Substitutions in a minibinder against a MarR family regulator

The target is a MarR family transcriptional regulator from Alphaproteobacteria.

Target sequence: MADARLTDEDYEMLASFRFALRKFIAFSEAAARRDGLTPRQHQALLGIRAMQGQGAASVSDLAAFLILQHNSTVELVDRLVAAGFVARATDPEDGRRVRLALTGSGEARLAALSQTHLDELEQIGPELRRLLARIQRYRRRVRGATRCGDAGG

Starting binder: NSEEADERFDIARDMMQAVAEELEEIERSSEGLSIDGQIRVHMLMSLLDQLLDVLIEALEEEEAEAQ

Modelled complex:
Amino acid sequence: MADARLTDEDYEMLASFRFALRKFIAFSEAAARRDGLTPRQHQALLGIRAMQGQGAASVSDLAAFLILQHNSTVELVDRLVAAGFVARATDPEDGRRVRLALTGSGEARLAALSQTHLDELEQIGPELRRLLARIQRYRRRVRGATRCGDAGG
Amino acid sequence: NSEEADERFDIARDMMQAVAEELEEIERSSEGLSIDGQIRVHMLMSLLDQLLDVLIEALEEEEAEAQ
């Protein structure tokens, strides 16, 4: 029977990419920690900076970016404000909306961290391309097996 | 159900493909040397980590339902 179950090769494909990605993330986390940031704080600075270029970053937008609950995001922002990396302002058009921006200190910290990370892009790009090719082959097998079963009816 | 898992798999795969294209553009352009490019790389890596979780969860649901 054409089995829709993941094969050993499929699990190896996913594990290999997860490992490469975790190496990149672990290196980034170590660099951030030497600079006094947790990984979540680092990711929040990235998100706020990216959204500033498109107008304003809200707490809700940041929560969506980080895939975190709103409460957790508020706590994270509180820590970044206390550390002097992020500023809050009330949106004059919607008093319930908070706008976030990096301070000069937050921008400087992010710039220092970002220089280190470019060297790693060359290592993870080929792994990502290989994973995507494998995902495409896996999906064809799964859809072929599923469609055969369905079409038989 | 397997149709919902199928949709989540396709969404995650399509988003991962978009990330790959963005990374390729950063590699080819001088933007990769800029602060904005470096920030984008980190944003994309964070997104990849999350998308991989979505992909794995969808695969596991498909496997469970196929049994």

Every structure and binding outcome here is a computed prediction, not a measurement.

Mutant 1. Ser46Leu changes a residue on the binder's second helix that only grazes target Gln43. In the model, does it tighten or loosen the complex relative to the parent, the best design so far? Result: Neither, and the parent stays. The leucine meets target Ile25, but binder Asp49 loses that same partner, so the gain may be just an exchange.

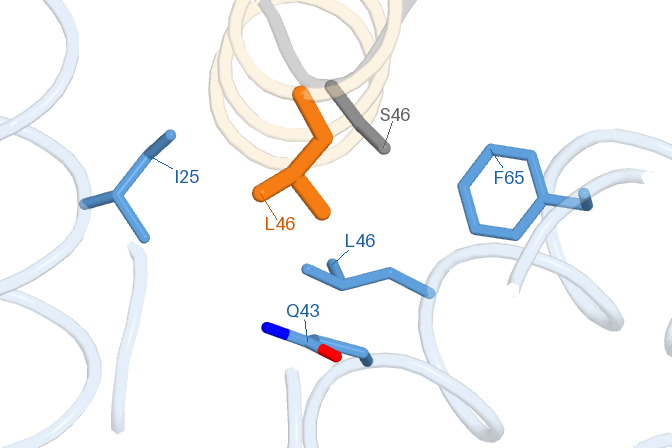
Ser46Leu near target Ile25 and Gln43, with the old side chain gray, the new one orange and target residues blue. Only one of the repeated predictions is pictured each time, with dashes for its possible hydrogen bonds; the text counts only contacts that most of the models share.

Mutant 2. On the first helix, Ala20Glu replaces a small side chain resting on target Leu128. Would it be expected to raise or lower binding? Result: Neither, most likely, so it is dropped. The glutamate keeps Leu128, reaches target Leu132 and forms a salt bridge with target Arg129. Contacts lost elsewhere may offset these.

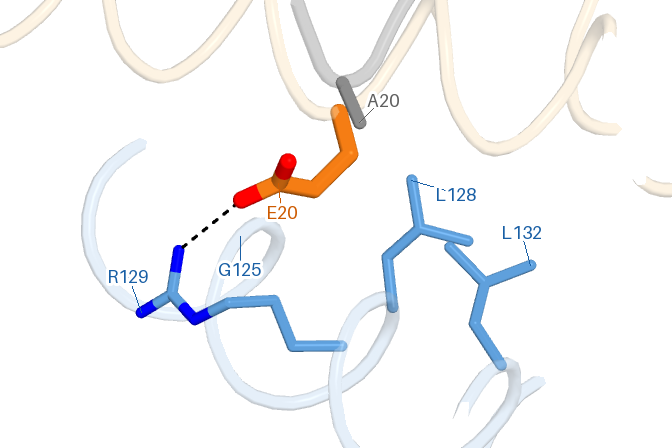
Ala20Glu with target Leu128, Arg129 and Leu132.

Mutant 3. Leu52Arg alters a second-helix residue lying against target Phe17 and Arg18. Which way does predicted affinity move? Result: Downward, and the parent stays. The binder shifts, and the arginine lies on target Leu21 and Ile25 instead. A positive charge probably suits neither the nonpolar patch nor its neighbour Arg18.

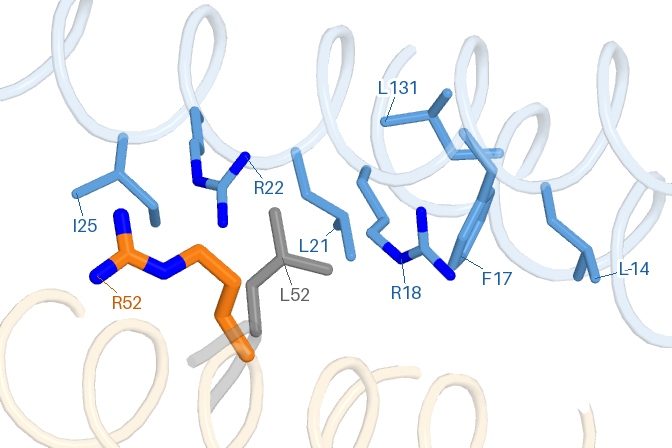
Leu52Arg with target Phe17, Arg18, Leu21 and Ile25.

Mutant 4. Gln38Leu + His42Gln + Leu52Phe alters the second helix, where Gln38 touches target Ser114, His42 touches target Phe24 and Leu46, and Leu52 touches target Phe17 and Arg18. What is the predicted net effect on binding? Result: A net gain, making this the parent. Leu38 adds target Gln115 and Leu118, while Gln42 hydrogen-bonds to target His42, Ser114 and His117. Phe52 keeps the old partners and adds target Leu14. Broader packing and new hydrogen bonds may both help, but no one substitution can take the credit.

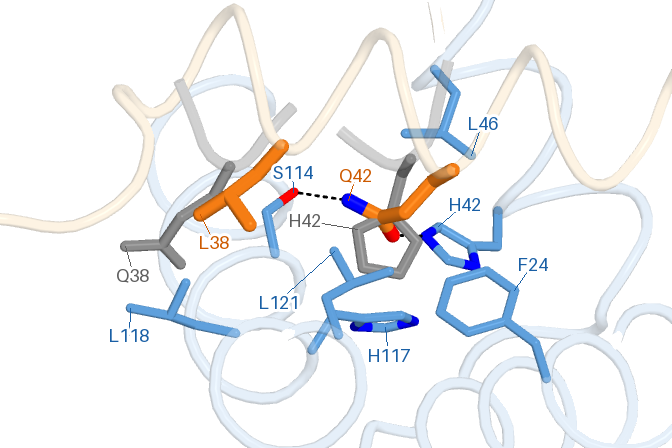
His42Gln and Gln38Leu with target His42, Ser114, His117 and Leu118.

Mutant 5. Met45Val shortens a second-helix side chain contacting target Leu21, Phe24 and Leu128. How does it affect the modelled bound state? Result: It is strongly destabilised, and the parent stays. Valine touches only target Leu21 and Ile25. It probably cannot span this hydrophobic surface as the long, flexible methionine does, and its branched shape is less suited to a helix.

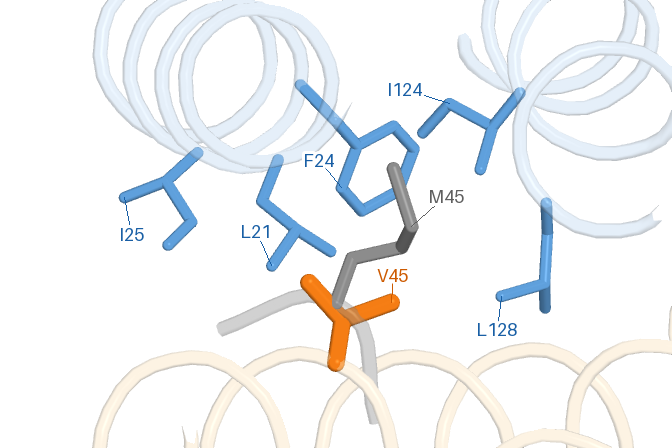
Met45Val with target Leu21, Phe24, Ile25 and Leu128.

Mutant 6. Gln17Arg replaces a first-helix residue hydrogen-bonded to target Gln136. Is predicted binding weaker or stronger? Result: Neither, and the parent stays. The arginine merely brushes Gln136, suggesting that the hydrogen bond contributes little.

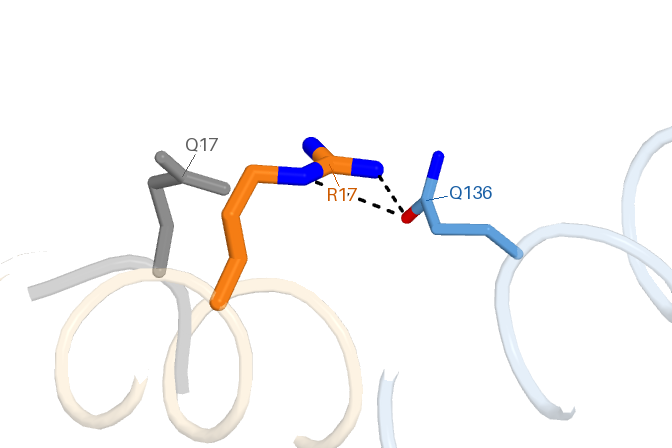
Gln17Arg beside target Gln136.

Mutant 7. Asp6Glu + Glu24Asp + Gln42His spans both helices. Asp6 pairs with target Arg143, Glu24 rests on target Arg129, and Gln42 hydrogen-bonds to target His42, Ser114 and His117. Does the modelled complex tighten or loosen? Result: It loosens greatly, and the mutant is discarded. In a shifted pose, Glu6 loses Arg143, although Asp24 forms a salt bridge with Arg129. The restored histidine trades the glutamine's hydrogen bonds for one to target Ser28. Either loss could be responsible.

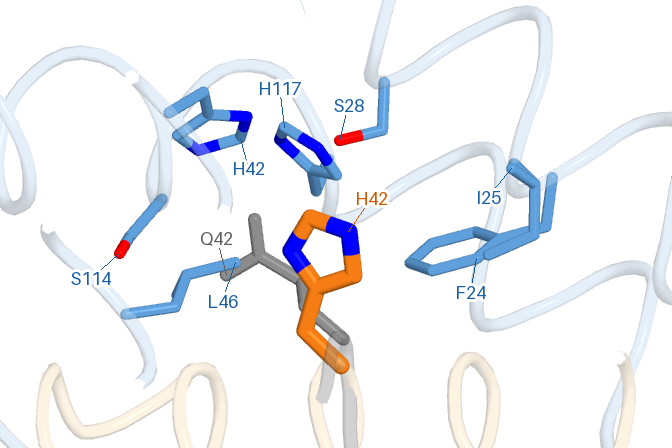
Gln42His with target Phe24, Ser28, His42, Ser114 and His117.

Mutant 8. Val41Ala + Gln42Asn + Glu63Asp shortens second-helix side chains. Val41 touches target Leu121, Gln42 makes the hydrogen bonds just described, and Glu63 contacts target Arg5 and the backbone of Leu6. Should binding rise or fall? Result: It is predicted to fall, so the parent stays. The binder moves, and Ala41 keeps Leu121, but neither Asn42 nor Asp63 retains its hydrogen bonding. The polar groups probably no longer reach their partners.

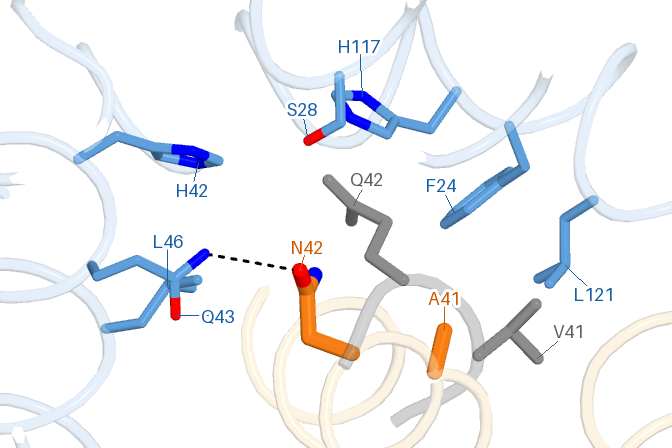
Gln42Asn and Val41Ala with target His42, Leu46, His117 and Leu121.

Mutant 9. Arg13Phe changes a first-helix residue in faint contact with target Gln136 and Arg139. Which way does computed affinity move? Result: Sharply upward, and this becomes the parent. The ring settles against target Leu132, Ile135, Gln136 and Arg139. The pose shifts, and binder Asp10 gains a salt bridge to Arg139. Covering nonpolar surface while removing a positive charge beside a target arginine is the likely benefit.

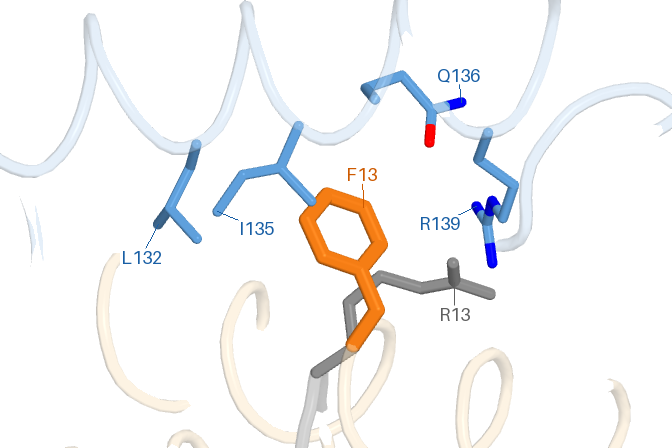
Arg13Phe with target Leu132, Ile135, Gln136 and Arg139, the old binder laid onto the new pose.

Mutant 10. In Asp10His + Ile39Val + Glu63Gln, Asp10 starts out paired with target Arg139 and Arg143, Ile39 lies on target Leu46, Arg49 and Ala50, and Glu63 touches target Leu6. What is the expected net effect on binding? Result: A large loss, and the parent stays. His10 makes no salt bridges and Val39 loses Leu46. These losses apparently outweigh new hydrogen bonds from Gln63 to target Tyr138 and the Leu6 backbone.

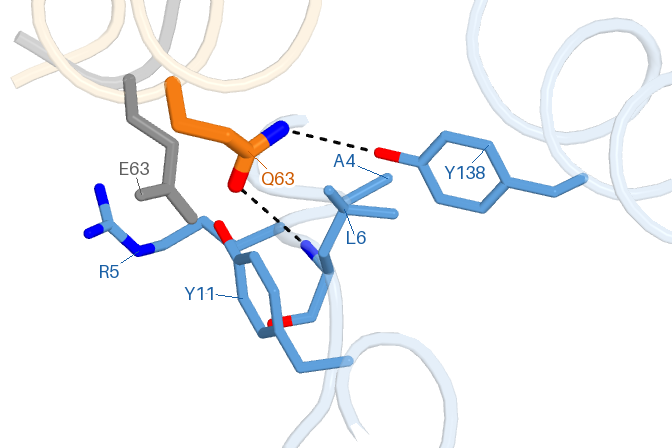
Glu63Gln with target Arg5, Leu6 and Tyr138.

Mutant 11. Met45Val + Asp49Asn + Gln50Arg changes the middle of the second helix. Met45 touches target Phe24 and Leu128, Asp49 touches target Leu21, and Gln50 has no lasting partner. What happens to the predicted bound state? Result: It is destabilised, and the parent stays. Val45 loses Leu128, while Asn49 keeps Leu21 and Arg50 remains unengaged. Given mutant 5, the valine is the likeliest cause.

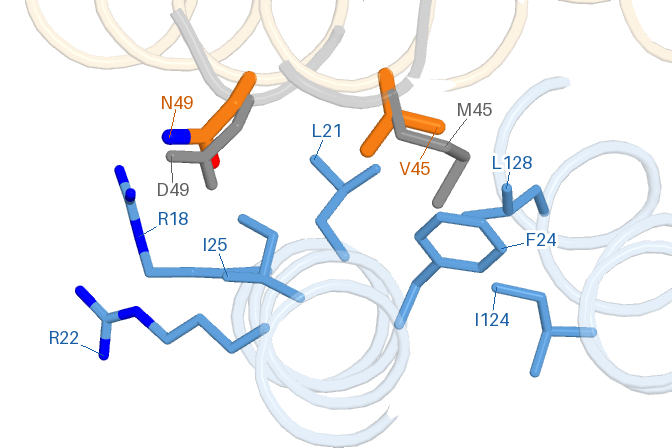
Met45Val and Asp49Asn with target Leu21, Phe24 and Leu128.

Mutant 12. Ser2Asp + Asp10Gln + Leu55Thr alters Ser2, which has no stable contact, Asp10, which bridges target Arg139 and Arg143, and Leu55, which skims target Leu14 and Ile135. Is modelled binding weaker or stronger? Result: Much weaker, so the parent stays. The pose shifts, Gln10 only grazes Arg139, and neither Asp2 nor Thr55 engages the target. Binder Asp6 also loses target Arg143. As in mutant 10, removing the charge at position 10 is a plausible cause, though it is never tested alone.

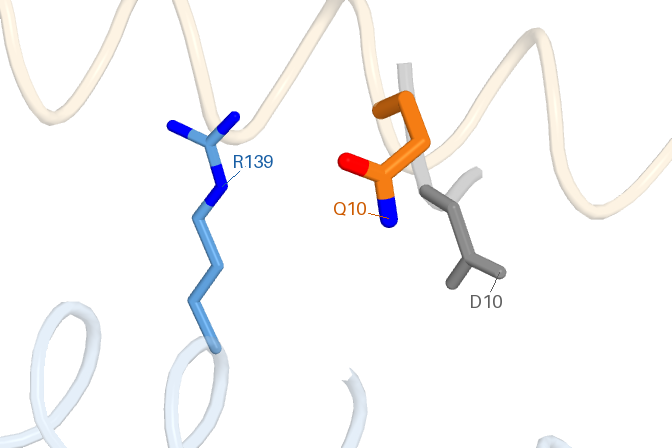
Asp10Gln beside target Arg139, the old binder laid onto the new pose.

Mutant 13. Asp6Leu replaces a first-helix residue with a salt bridge and a backbone hydrogen bond to target Arg143. Does the computed complex tighten or loosen? Result: It loosens, and the parent stays. Leucine lies against target Val142 and Arg143, but the polar links vanish, as does binder Glu62's salt bridge to Arg143. Nonpolar contact seems a poor replacement for charge pairing here.

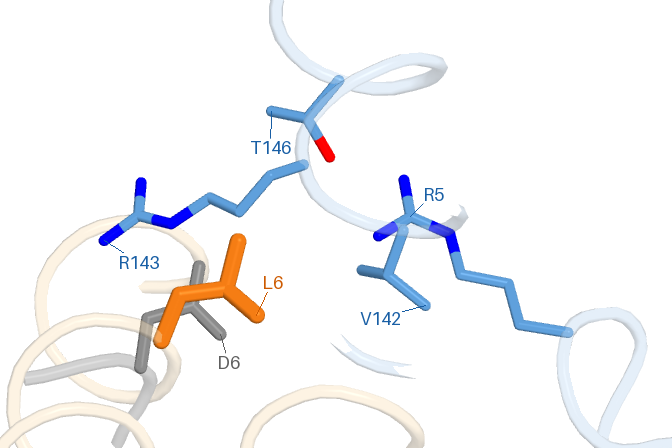
Asp6Leu with target Val142 and Arg143.

Mutant 14. Phe13Leu + Glu27Leu + Ile35Leu puts leucine on both helices. Phe13 covers the target's Leu132 and Ile135 patch, Glu27 pairs with target Arg129, and Ile35 sits among target Arg49, Glu107, Leu110 and Ala111. Would binding be expected to rise or fall? Result: It most likely falls steeply, and the parent stays. Leu13 keeps only Ile135, Leu27 loses the salt bridge, and Leu35 keeps only Ala111. Size, charge and branching may all matter, but their effects cannot be separated.

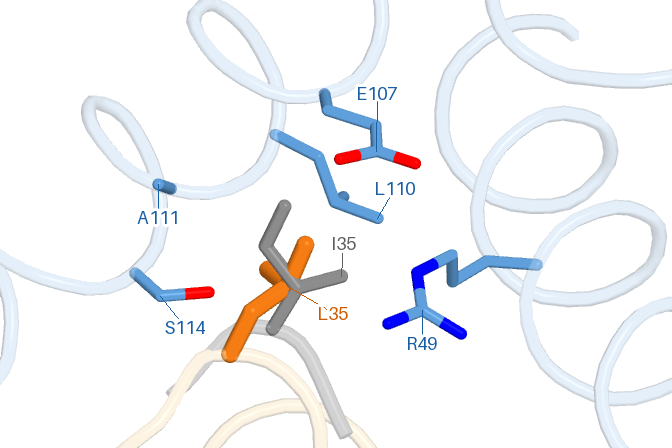
Ile35Leu with target Arg49, Glu107, Leu110 and Ala111.

Mutant 15. Ile26Leu reshapes a first-helix side chain that lightly touches target Leu118 and Leu121. Which way does predicted affinity move? Result: Downward, and the parent stays. The leucine grazes only Leu118, and far away, binder Asp6 and Glu62 lose polar links to target Arg143. The local contacts do not explain the drop.

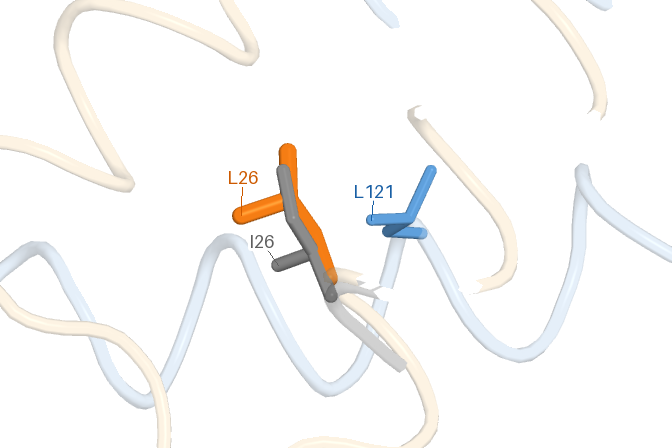
Ile26Leu near target Leu121.

Mutant 16. Leu33Gly + Met45Val + Asp49Ser trims the binder's loop and second helix. Leu33 lies on target Ser114 and Leu118, with a backbone hydrogen bond to Ser114. Met45 touches target Phe24 and Leu128, and Asp49 touches target Leu21. What is the modelled net effect on binding? Result: A large loss, and the parent stays. Gly33 and Ser49 make only glancing contact, and Val45 again loses Leu128. Reduced packing and a more flexible loop may both contribute.

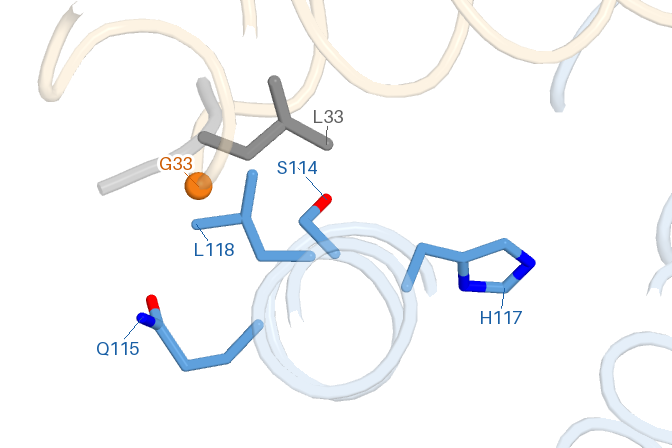
Leu33Gly with target Ser114, Gln115, His117 and Leu118.

The best design overall is mutant 9, carrying Arg13Phe + Gln38Leu + His42Gln + Leu52Phe. It is predicted to bind far better than the starting binder, with a confidently modelled interface.

Final binder: NSEEADERFDIAFDMMQAVAEELEEIERSSEGLSIDGLIRVQMLMSLLDQLFDVLIEALEEEEAEAQ

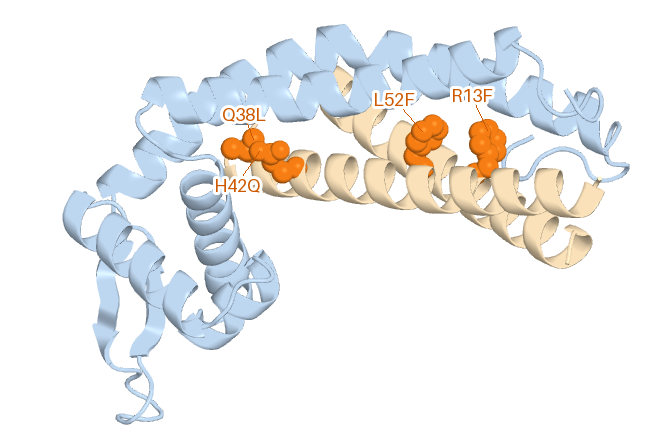
The final complex, with the target pale blue, the binder pale orange and side chains that differ from the start as orange spheres.

Against this target, the predictions favor large nonpolar side chains on its hydrophobic patches and acidic ones facing Arg139 and Arg143. Single substitutions give the clearest support: binder Phe13 on target Leu132 and Ile135, binder Met45 on target Phe24 and Leu128, and binder Asp6 beside target Arg143. Binder Ile26 is also preferred to leucine, for unclear reasons.

Combined substitutions suggest, less firmly, keeping binder Asp10 for its salt bridges, Gln42 for hydrogen bonds to target His42 and His117, and Phe52 for packing on target Leu14, Phe17 and Arg18. Binder Leu33, Ile35, Leu38 and Ile39 supply aliphatic packing around the loop. The predictions disfavor arginine at binder positions 13 and 52, valine at 45 and loss of the negative charge at 6, while added contacts at 20 and 46 bring no evident gain.